The target is a probable cyclic pyranopterin monophosphate synthase from unclassified Euryarchaeota: MARFPGGPRAMAKMVDISRKPDVSRRAVASGEILLRPATIRAIRAGRVEKGDPIRTAEVAALQAMKRVWEVLPHTHPIPITGAAAEFAVKRDRVVVTCEVSATYKTGVEMEALYGVAVALLTIWDMVKSLEKDADGQYPSTRIASVRVVAKEKGAGRRKR

The starting design is a 63-residue minibinder: GAPGLTPEQRRFYRRAYDFSLEQARTVRDYIAANPARSEGQRRFHQRMLQSEREDLERLAAML

Backbone model:
């Protein structure tokens, strides 16, 4: 049986977290999509052809937050115990806030961030016909300010 | 259930399973409120439901 450290085709190594305790983890992320005021009015009025972008984005984000391991290498499925996506519809933007909770060995900020990203992309896709100019470009549509708002490590198994 | 889990770990997986069950209901309610308007959208809805089933099966195997 061949044992060889440092061979030329050595597999990328996962960070070994087997010794870390499972603790309560919570993360909050936010981001926004800037939209034309007319598009915002269409969302509020329920006049988006493809359906309700806010509700669709909520469902898509909730699924995405459980499936980060499918898109980020070196991660594993985390047993998510809570997730939420909240939306604030403003005059010229939609702000998305995603929160994730788990009890696990690593933090869950990537799950929250991915939820935000998927929510914003979903909104964009559903309203893109209202955002395009005559040339099919998006002169004013932007996703911006995607960030981790809070990251918390609770006292799950700690002694006080 | 998966061998080697502590009682505390099983409680955490139970909570994750219960949450995923709630999300499966959310997906079902979304689909009921947003009937598919094309075959492509119908297939997308089917994939959403399948994703929830897969999550539940994975978590159930841990219990």
């Amino acid at each position: 049986m061949a044992r060889f450290p440092g061979g030329p085709r050595a597999m990328a190594k996962m960070v070994d977290i087997s010794r870390k305790p499972d603790v309560s983890r919570r993360a909050v992320a936010s981001g926004e999509i800037l939209l034309r005021p007319a598009t915002i009015r269409a969302i509020r009025a329920g006049r988006v052809e493809k359906g309700d972008p806010i509700r669709t984005a909520e469902v898509a984000a909730l699924q995405a937050m459980k499936r980060v391991w499918e898109v980020l290498p070196h991660t594993h499925p985390i047993p998510i115990t809570g997730a939420a996506a909240e939306f604030a519809v403003k005059r010229d933007r939609v702000v998305v806030t995603c929160e994730v909770s788990a009890t696990y060995k690593t933090g869950v900020e990537m799950e929250a961030l991915y939820g935000v990203a998927v929510a914003l992309l979903t909104i964009w896709d559903m309203v893109k016909s209202l955002e395009k100019d005559a040339d099919g470009q998006y002169p004013s549509t932007r996703i911006a300010s995607v960030r981790v708002v809070a990251k918390e490590k609770g006292a799950g198994r700690r002694k006080r | 259930g998966a061998p080697g889990l502590t009682p505390e770990q099983r409680r955490f997986y139970r909570r994750a399973y219960d949450f995923s069950l709630e999300q499966a209901r959310t997906v079902r309610d979304y689909i009921a409120a947003n009937p598919a308007r094309s075959e492509g959208q119908r297939r997308f809805h089917q994939r959403m439901l399948q994703s929830e089933r897969e999550d539940l099966e994975r978590l159930a195997a841990m219990l």

The target site spans a helix bearing Arg55, Thr56, Val59, Gln63, Lys66 and Arg67, a stretch from Pro79 to Ala83, and nearby Thr103. The binder covers it with two helices, the first including positions 8 to 30 and the second 41 to 58. All structures and effects described here come from computation, and none from experiment.

Q: Is the Ala16Val, Tyr30His mutant predicted to bind better than the start?

A: No, it is predicted to be far worse. In the start, binder Ala16 rests on target Pro79, while Tyr30 lies across target Arg55, Thr56 and Val59 and hydrogen-bonds to Thr56. The mutant cannot be placed reliably, so its contacts cannot show which replacement is responsible.

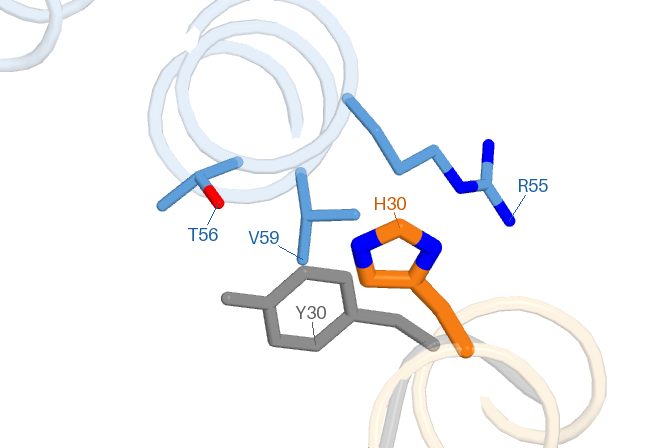
Tyr30His, laid onto the starting pose, with the old side chain gray, the new one orange and target Arg55, Thr56 and Val59 blue. These views use one predicted model apiece and draw its polar contacts as dashes; only those that persist from model to model count as bonds in the text.

Q: How does Phe12Thr affect binding to the target?

A: Very favourably: predicted binding improves greatly, and this becomes the running best. Binder Phe12 leans on target Thr103, whereas threonine only grazes Pro79, Thr81 and Thr103. Farther away, binder Ser51 settles against target Arg67. The ring may be too bulky here, though the contacts do not explain so large a gain.

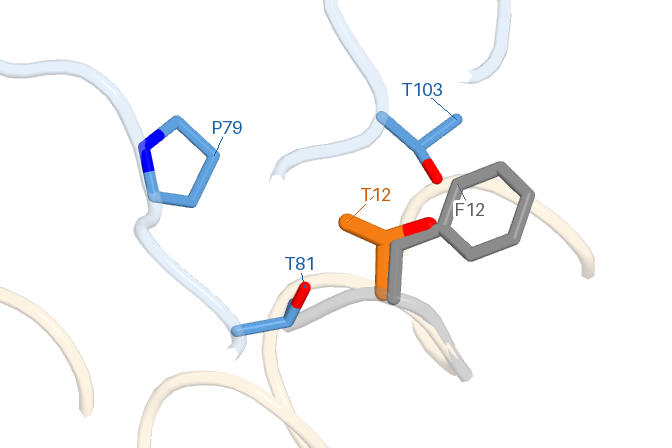
Phe12Thr beside target Pro79, Thr81 and Thr103.

Q: Could you check whether Phe19Tyr with Gln23Arg beats the running best?

A: No, they are predicted to be on par. Either ring at binder position 19 covers target Ile80 to Ala83, suggesting room for the hydroxyl. Binder Arg23 touches target Leu62 but gives up glutamine's hydrogen bond to that residue's backbone and its contact with Lys66. Neither replacement is kept.

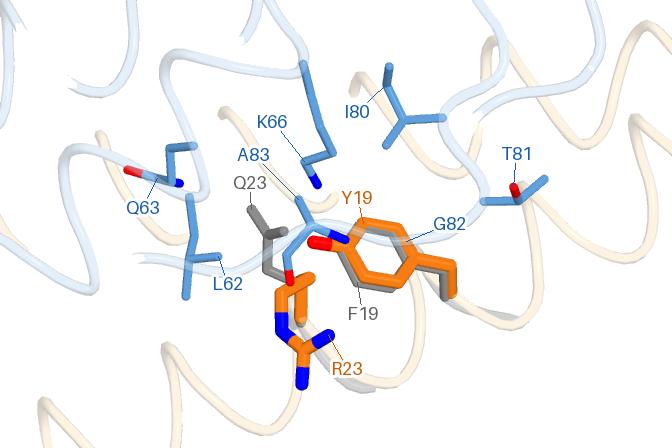
Phe19Tyr and Gln23Arg with target Leu62, Lys66 and Ile80 to Ala83.

Q: Is the Met48Ile, Glu52Asn mutant predicted to be the better binder?

A: No, it is predicted to be comparable and is set aside. Binder Ile48 keeps methionine's nonpolar contact with target Val59 but loses the backbone hydrogen bond to Gln63. Binder Asn52 forfeits glutamate's hydrogen bond to target Gln63 and salt bridge with Lys66. New contacts from binder Gln41 and Phe44 to target Lys50 and Thr56 may compensate.

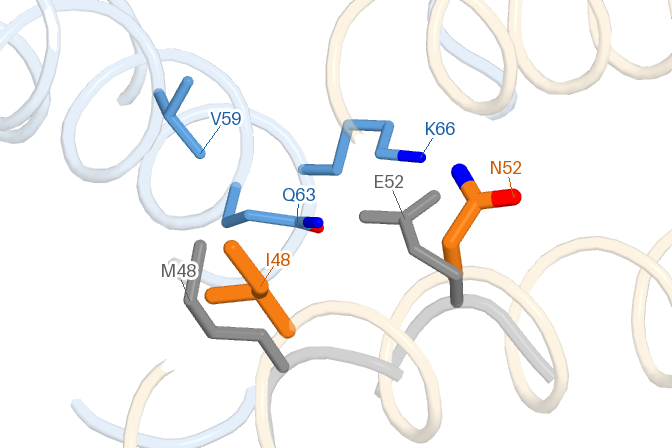
Met48Ile and Glu52Asn with target Val59, Gln63 and Lys66.

Q: What is the effect of Met48Asn with Ser51Asp?

A: Unfavourable: predicted binding suffers. Binder Asp51 adds a salt bridge with target Arg67, and Asn48 hydrogen-bonds to target Gln63, but methionine's contact with Val59 disappears. Polar groups must shed water to enter an interface, so the new bonds may not repay their cost.

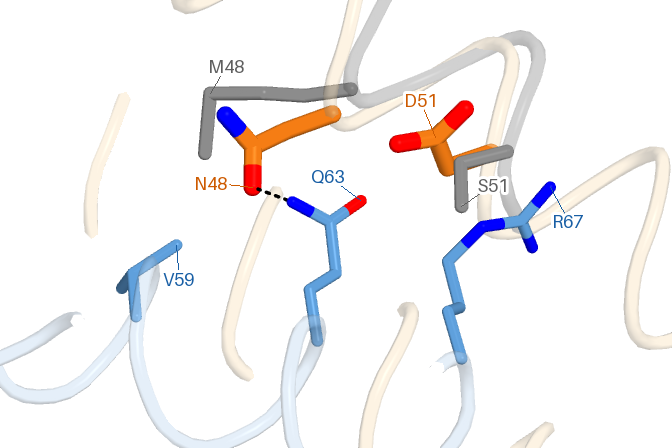
Ser51Asp and Met48Asn with target Val59, Gln63 and Arg67.

Q: Would you check whether Tyr30Asn improves on the running best?

A: No, predicted binding is on par, and tyrosine stays. Binder Asn30 loses target Thr56 but still touches Arg55 and Val59, and hydrogen-bonds to Glu58 and the Arg55 backbone. Binder Ala33 and Asn34 gain contacts while the second helix loses bonds to target Gln63, perhaps an even trade.

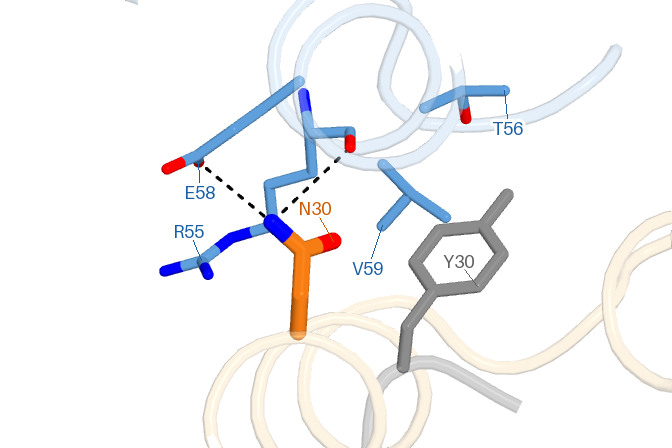
Tyr30Asn with target Arg55, Thr56, Glu58 and Val59.

Q: Is the Met48Leu, Ser51Asn mutant predicted to bind better?

A: Yes, it is predicted to be better, and both replacements join Thr12 in the running best. Binder Leu48 preserves the contact with target Val59 and the backbone bond to Gln63. Binder Asn51, longer than serine, adds side-chain hydrogen bonds to target Gln63 and Arg67, and binder Gln41 and Phe44 also engage. The amide plausibly helps, but neither replacement is tested alone.

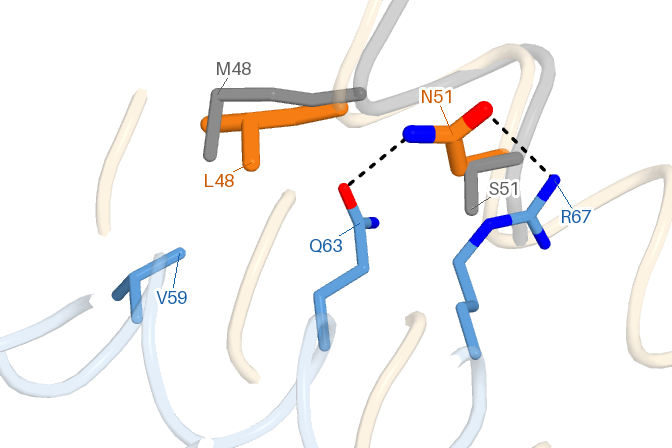
Ser51Asn and Met48Leu with target Val59, Gln63 and Arg67.

Q: How do Glu8Gln and Tyr30Arg affect binding?

A: Unfavourably: predicted binding weakens. Binder position 8 goes from brushing target Thr103 to bonding with the Asp22 backbone. Binder Arg30 forms a salt bridge with target Glu58, but abandons Thr56 and brings its positive charge near Arg55. That repulsion may contribute, as may hydrogen bonds lost elsewhere to target Lys66 and Arg67.

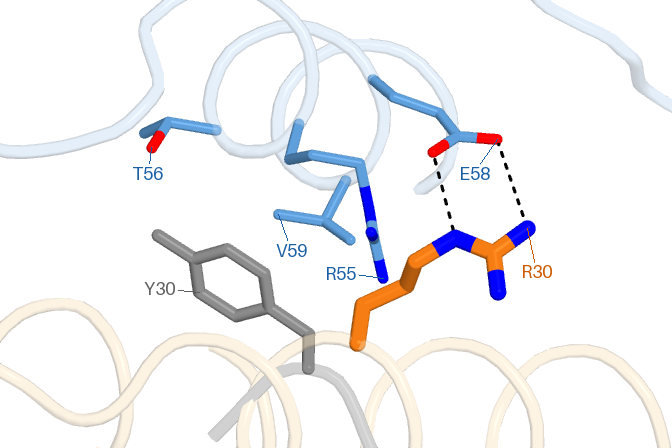
Tyr30Arg with target Arg55, Thr56, Glu58 and Val59.

Q: Can you tell me whether Glu8Asp with Leu48His outdoes the running best?

A: No, it is predicted to be a far poorer binder. Binder Asp8 loses a faint contact with target Thr103. Binder His48 touches more than leucine does, adding target Ala60 and a side-chain bond to Gln63, while binder Gln23 loses its bond to target Lys66. A polar ring may sit poorly beside nonpolar Val59 and Ala60.

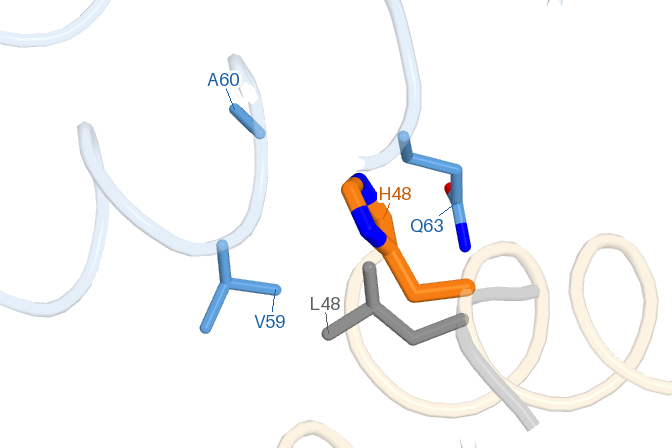
Leu48His with target Val59, Ala60 and Gln63.

Q: Is the Gln9Glu, Phe19Leu mutant predicted to be the better binder?

A: No, it is predicted to be comparable and is not kept. Binder Gln9 only skims target Asp22 and Lys105; glutamate pairs with the lysine but approaches the like-charged aspartate, effects that may cancel. Binder Leu19 still covers target Ile80 to Gly82, though it misses Ala83.

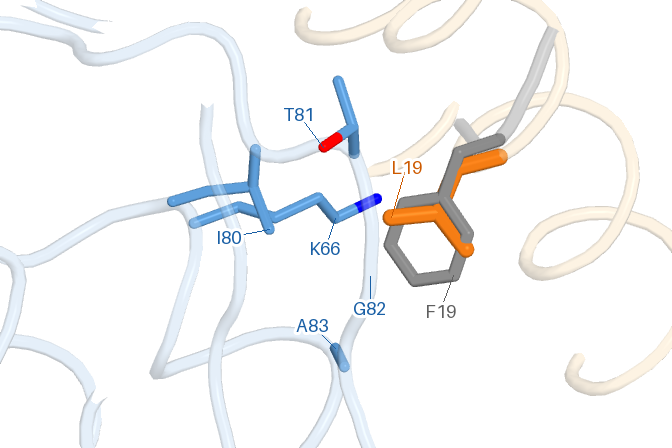
Phe19Leu with target Lys66 and Ile80 to Ala83.

Q: What do Gln23Asp and Asn51Tyr do to binding?

A: The effect is unfavourable: predicted binding declines. Binder Asp23 exchanges hydrogen bonds to target Leu62 and Lys66 for a salt bridge with Lys66. Binder Tyr51 still lies against target Gln63 and Arg67 but lacks asparagine's side-chain bonds to them. The charge pair apparently does not cover these losses.

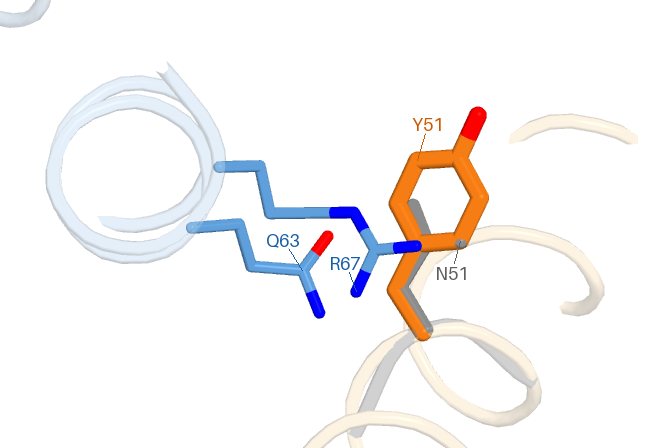
Asn51Tyr with target Gln63 and Arg67.

Q: Could you check whether Glu22Arg with Gln23Val binds better than the running best?

A: Yes, it is predicted to be the better binder, and both replacements carry forward. Binder Arg22 brushes target Thr81, where glutamate has no lasting contact. Binder Val23 drops glutamine's hydrogen bonds but stays against target Lys66. Binder Arg15 and Phe19 gain contacts with target Thr81 and Lys66 respectively, while Leu48 leaves target Val59. Nonpolar cover for the lysine's carbon chain may help, but the credit cannot be divided.

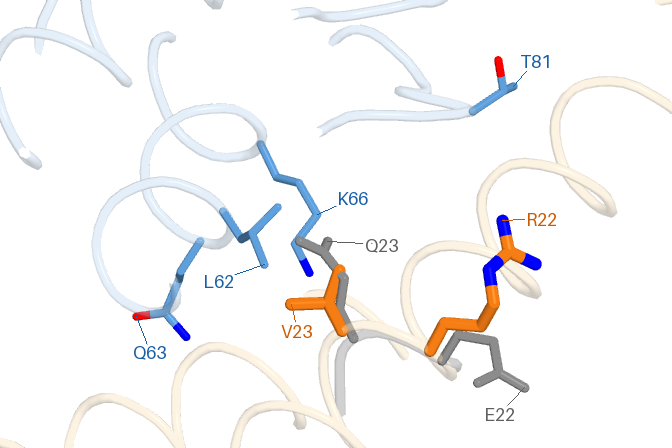
Gln23Val and Glu22Arg with target Leu62, Gln63, Lys66 and Thr81.

Q: Is the Glu52Tyr, Glu54Asp mutant predicted to bind better?

A: No, it is predicted to be far worse. Binder Tyr52 loses the salt bridge with target Lys66 and the hydrogen bond to Gln63, and the shorter Asp54 no longer reaches target Arg67. Since an earlier mutant tolerates Asn52, tyrosine's bulk or the loss of both bridges together is a likelier cause than the charge at 52 alone.

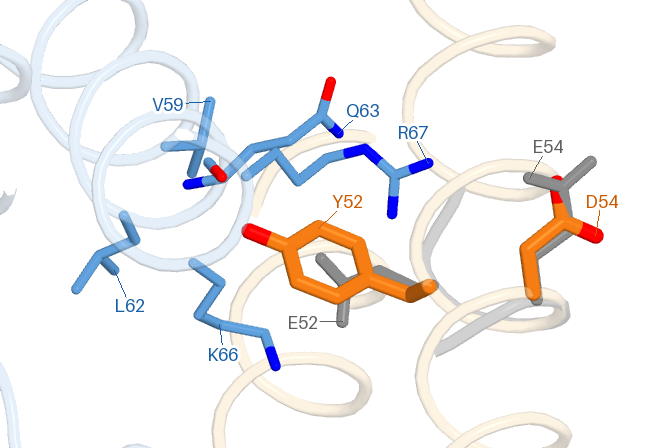
Glu52Tyr and Glu54Asp with target Gln63, Lys66 and Arg67.

Q: How would you characterise the effect of Arg22Asn with Tyr30Phe?

A: Neutral: predicted binding is essentially unaltered, and the running best stands. Binder Asn22 loses a glancing contact with target Thr81. Binder Phe30 covers target Arg55, Thr56 and Val59 without tyrosine's hydrogen bond, suggesting that the ring matters more than the hydroxyl.

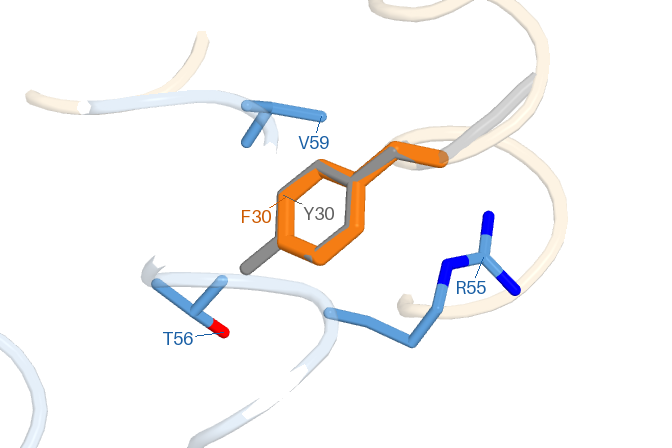
Tyr30Phe with target Arg55, Thr56 and Val59.

Q: Would you check whether Gln9Asn with Leu48Asn beats the running best?

A: No, it is predicted to bind far more poorly. Binder Asn9 loses a faint contact with target Lys105. Binder Asn48 keeps the backbone bond to target Gln63 and now presses against that residue, while binder Asn51 loses hold of it and Arg37 releases target Glu49. Asn48 may be disrupting its neighbour's interaction.

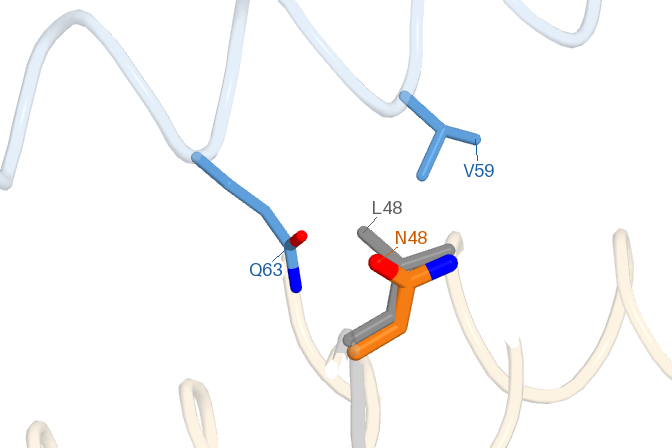
Leu48Asn with target Val59 and Gln63.

Q: Is the Arg15Lys, Tyr30Glu mutant predicted to be the better binder?

A: No, it is predicted to be worse. Binder Lys15 keeps the contact with target Thr81 but sits near positively charged Arg158. Binder Glu30 gains a salt bridge with target Arg55 and loses Thr56. Either the repulsion or the missing ring could be responsible.

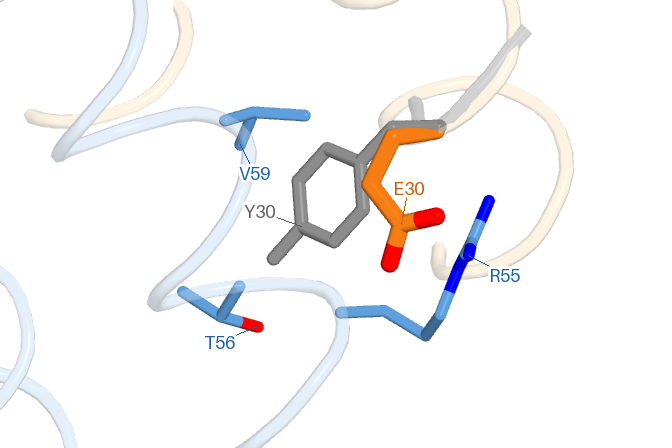
Tyr30Glu with target Arg55, Thr56 and Val59.

Q: What effect does Tyr30Asn have on the present running best?

A: An unfavourable one: predicted binding suffers. Binder Asn30 again loses target Thr56 and bonds to the Arg55 backbone. This time binder Val27 meets target Val59, but the bond to Glu58 and the gains at binder Ala33 and Asn34 do not appear. That may explain why a replacement tolerated in one background is costly in another.

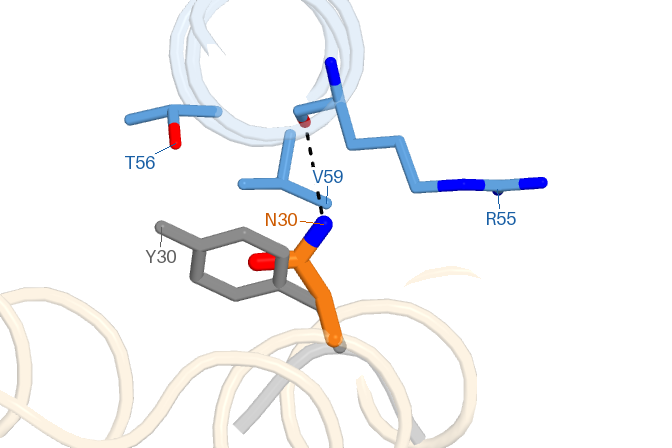
Tyr30Asn with target Arg55, Thr56 and Val59.

The best design overall carries Phe12Thr, Glu22Arg, Gln23Val, Met48Leu and Ser51Asn, and is predicted to bind far better than the start: GAPGLTPEQRRTYRRAYDFSLRVARTVRDYIAANPARSEGQRRFHQRLLQNEREDLERLAAML

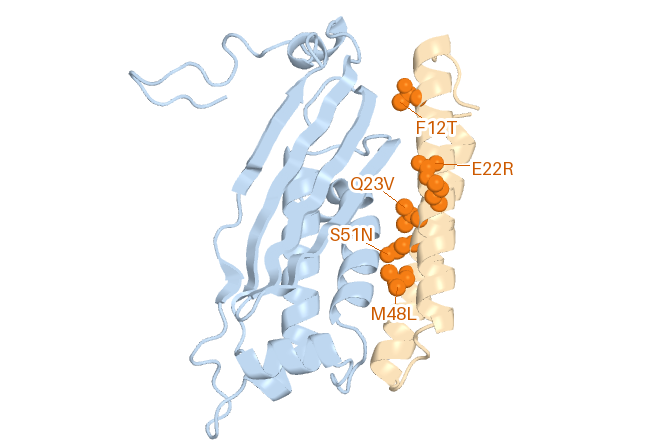
The final complex, with the target pale blue, the binder pale orange and side chains that differ from the start as orange spheres.

On the binder's first helix, the predictions favour threonine over phenylalanine at 12, the only gain traced to a single replacement; it joins Tyr13 and Ala16 around target Pro79. Position 19 suits an aromatic ring or leucine over target Ile80 to Gly82. Valine at 23, tested together with Arg22, does well against target Lys66. An aromatic tyrosine or phenylalanine at 30 is the most dependable cover for target Arg55, Thr56 and Val59.

On the second helix, the predictions favour a nonpolar side chain at 48, asparagine at 51 to link target Gln63 and Arg67, and the acidic Glu52, Glu54 and Asp55 facing target Lys66 and Arg67.

The choices to avoid, judged from paired replacements, are histidine or asparagine at 48, a charge at 30, aspartate or tyrosine at 51, Tyr52 with Asp54, and Val16 with His30. A new salt bridge is a poor guide on this target, since no mutant that adds one is predicted to bind better.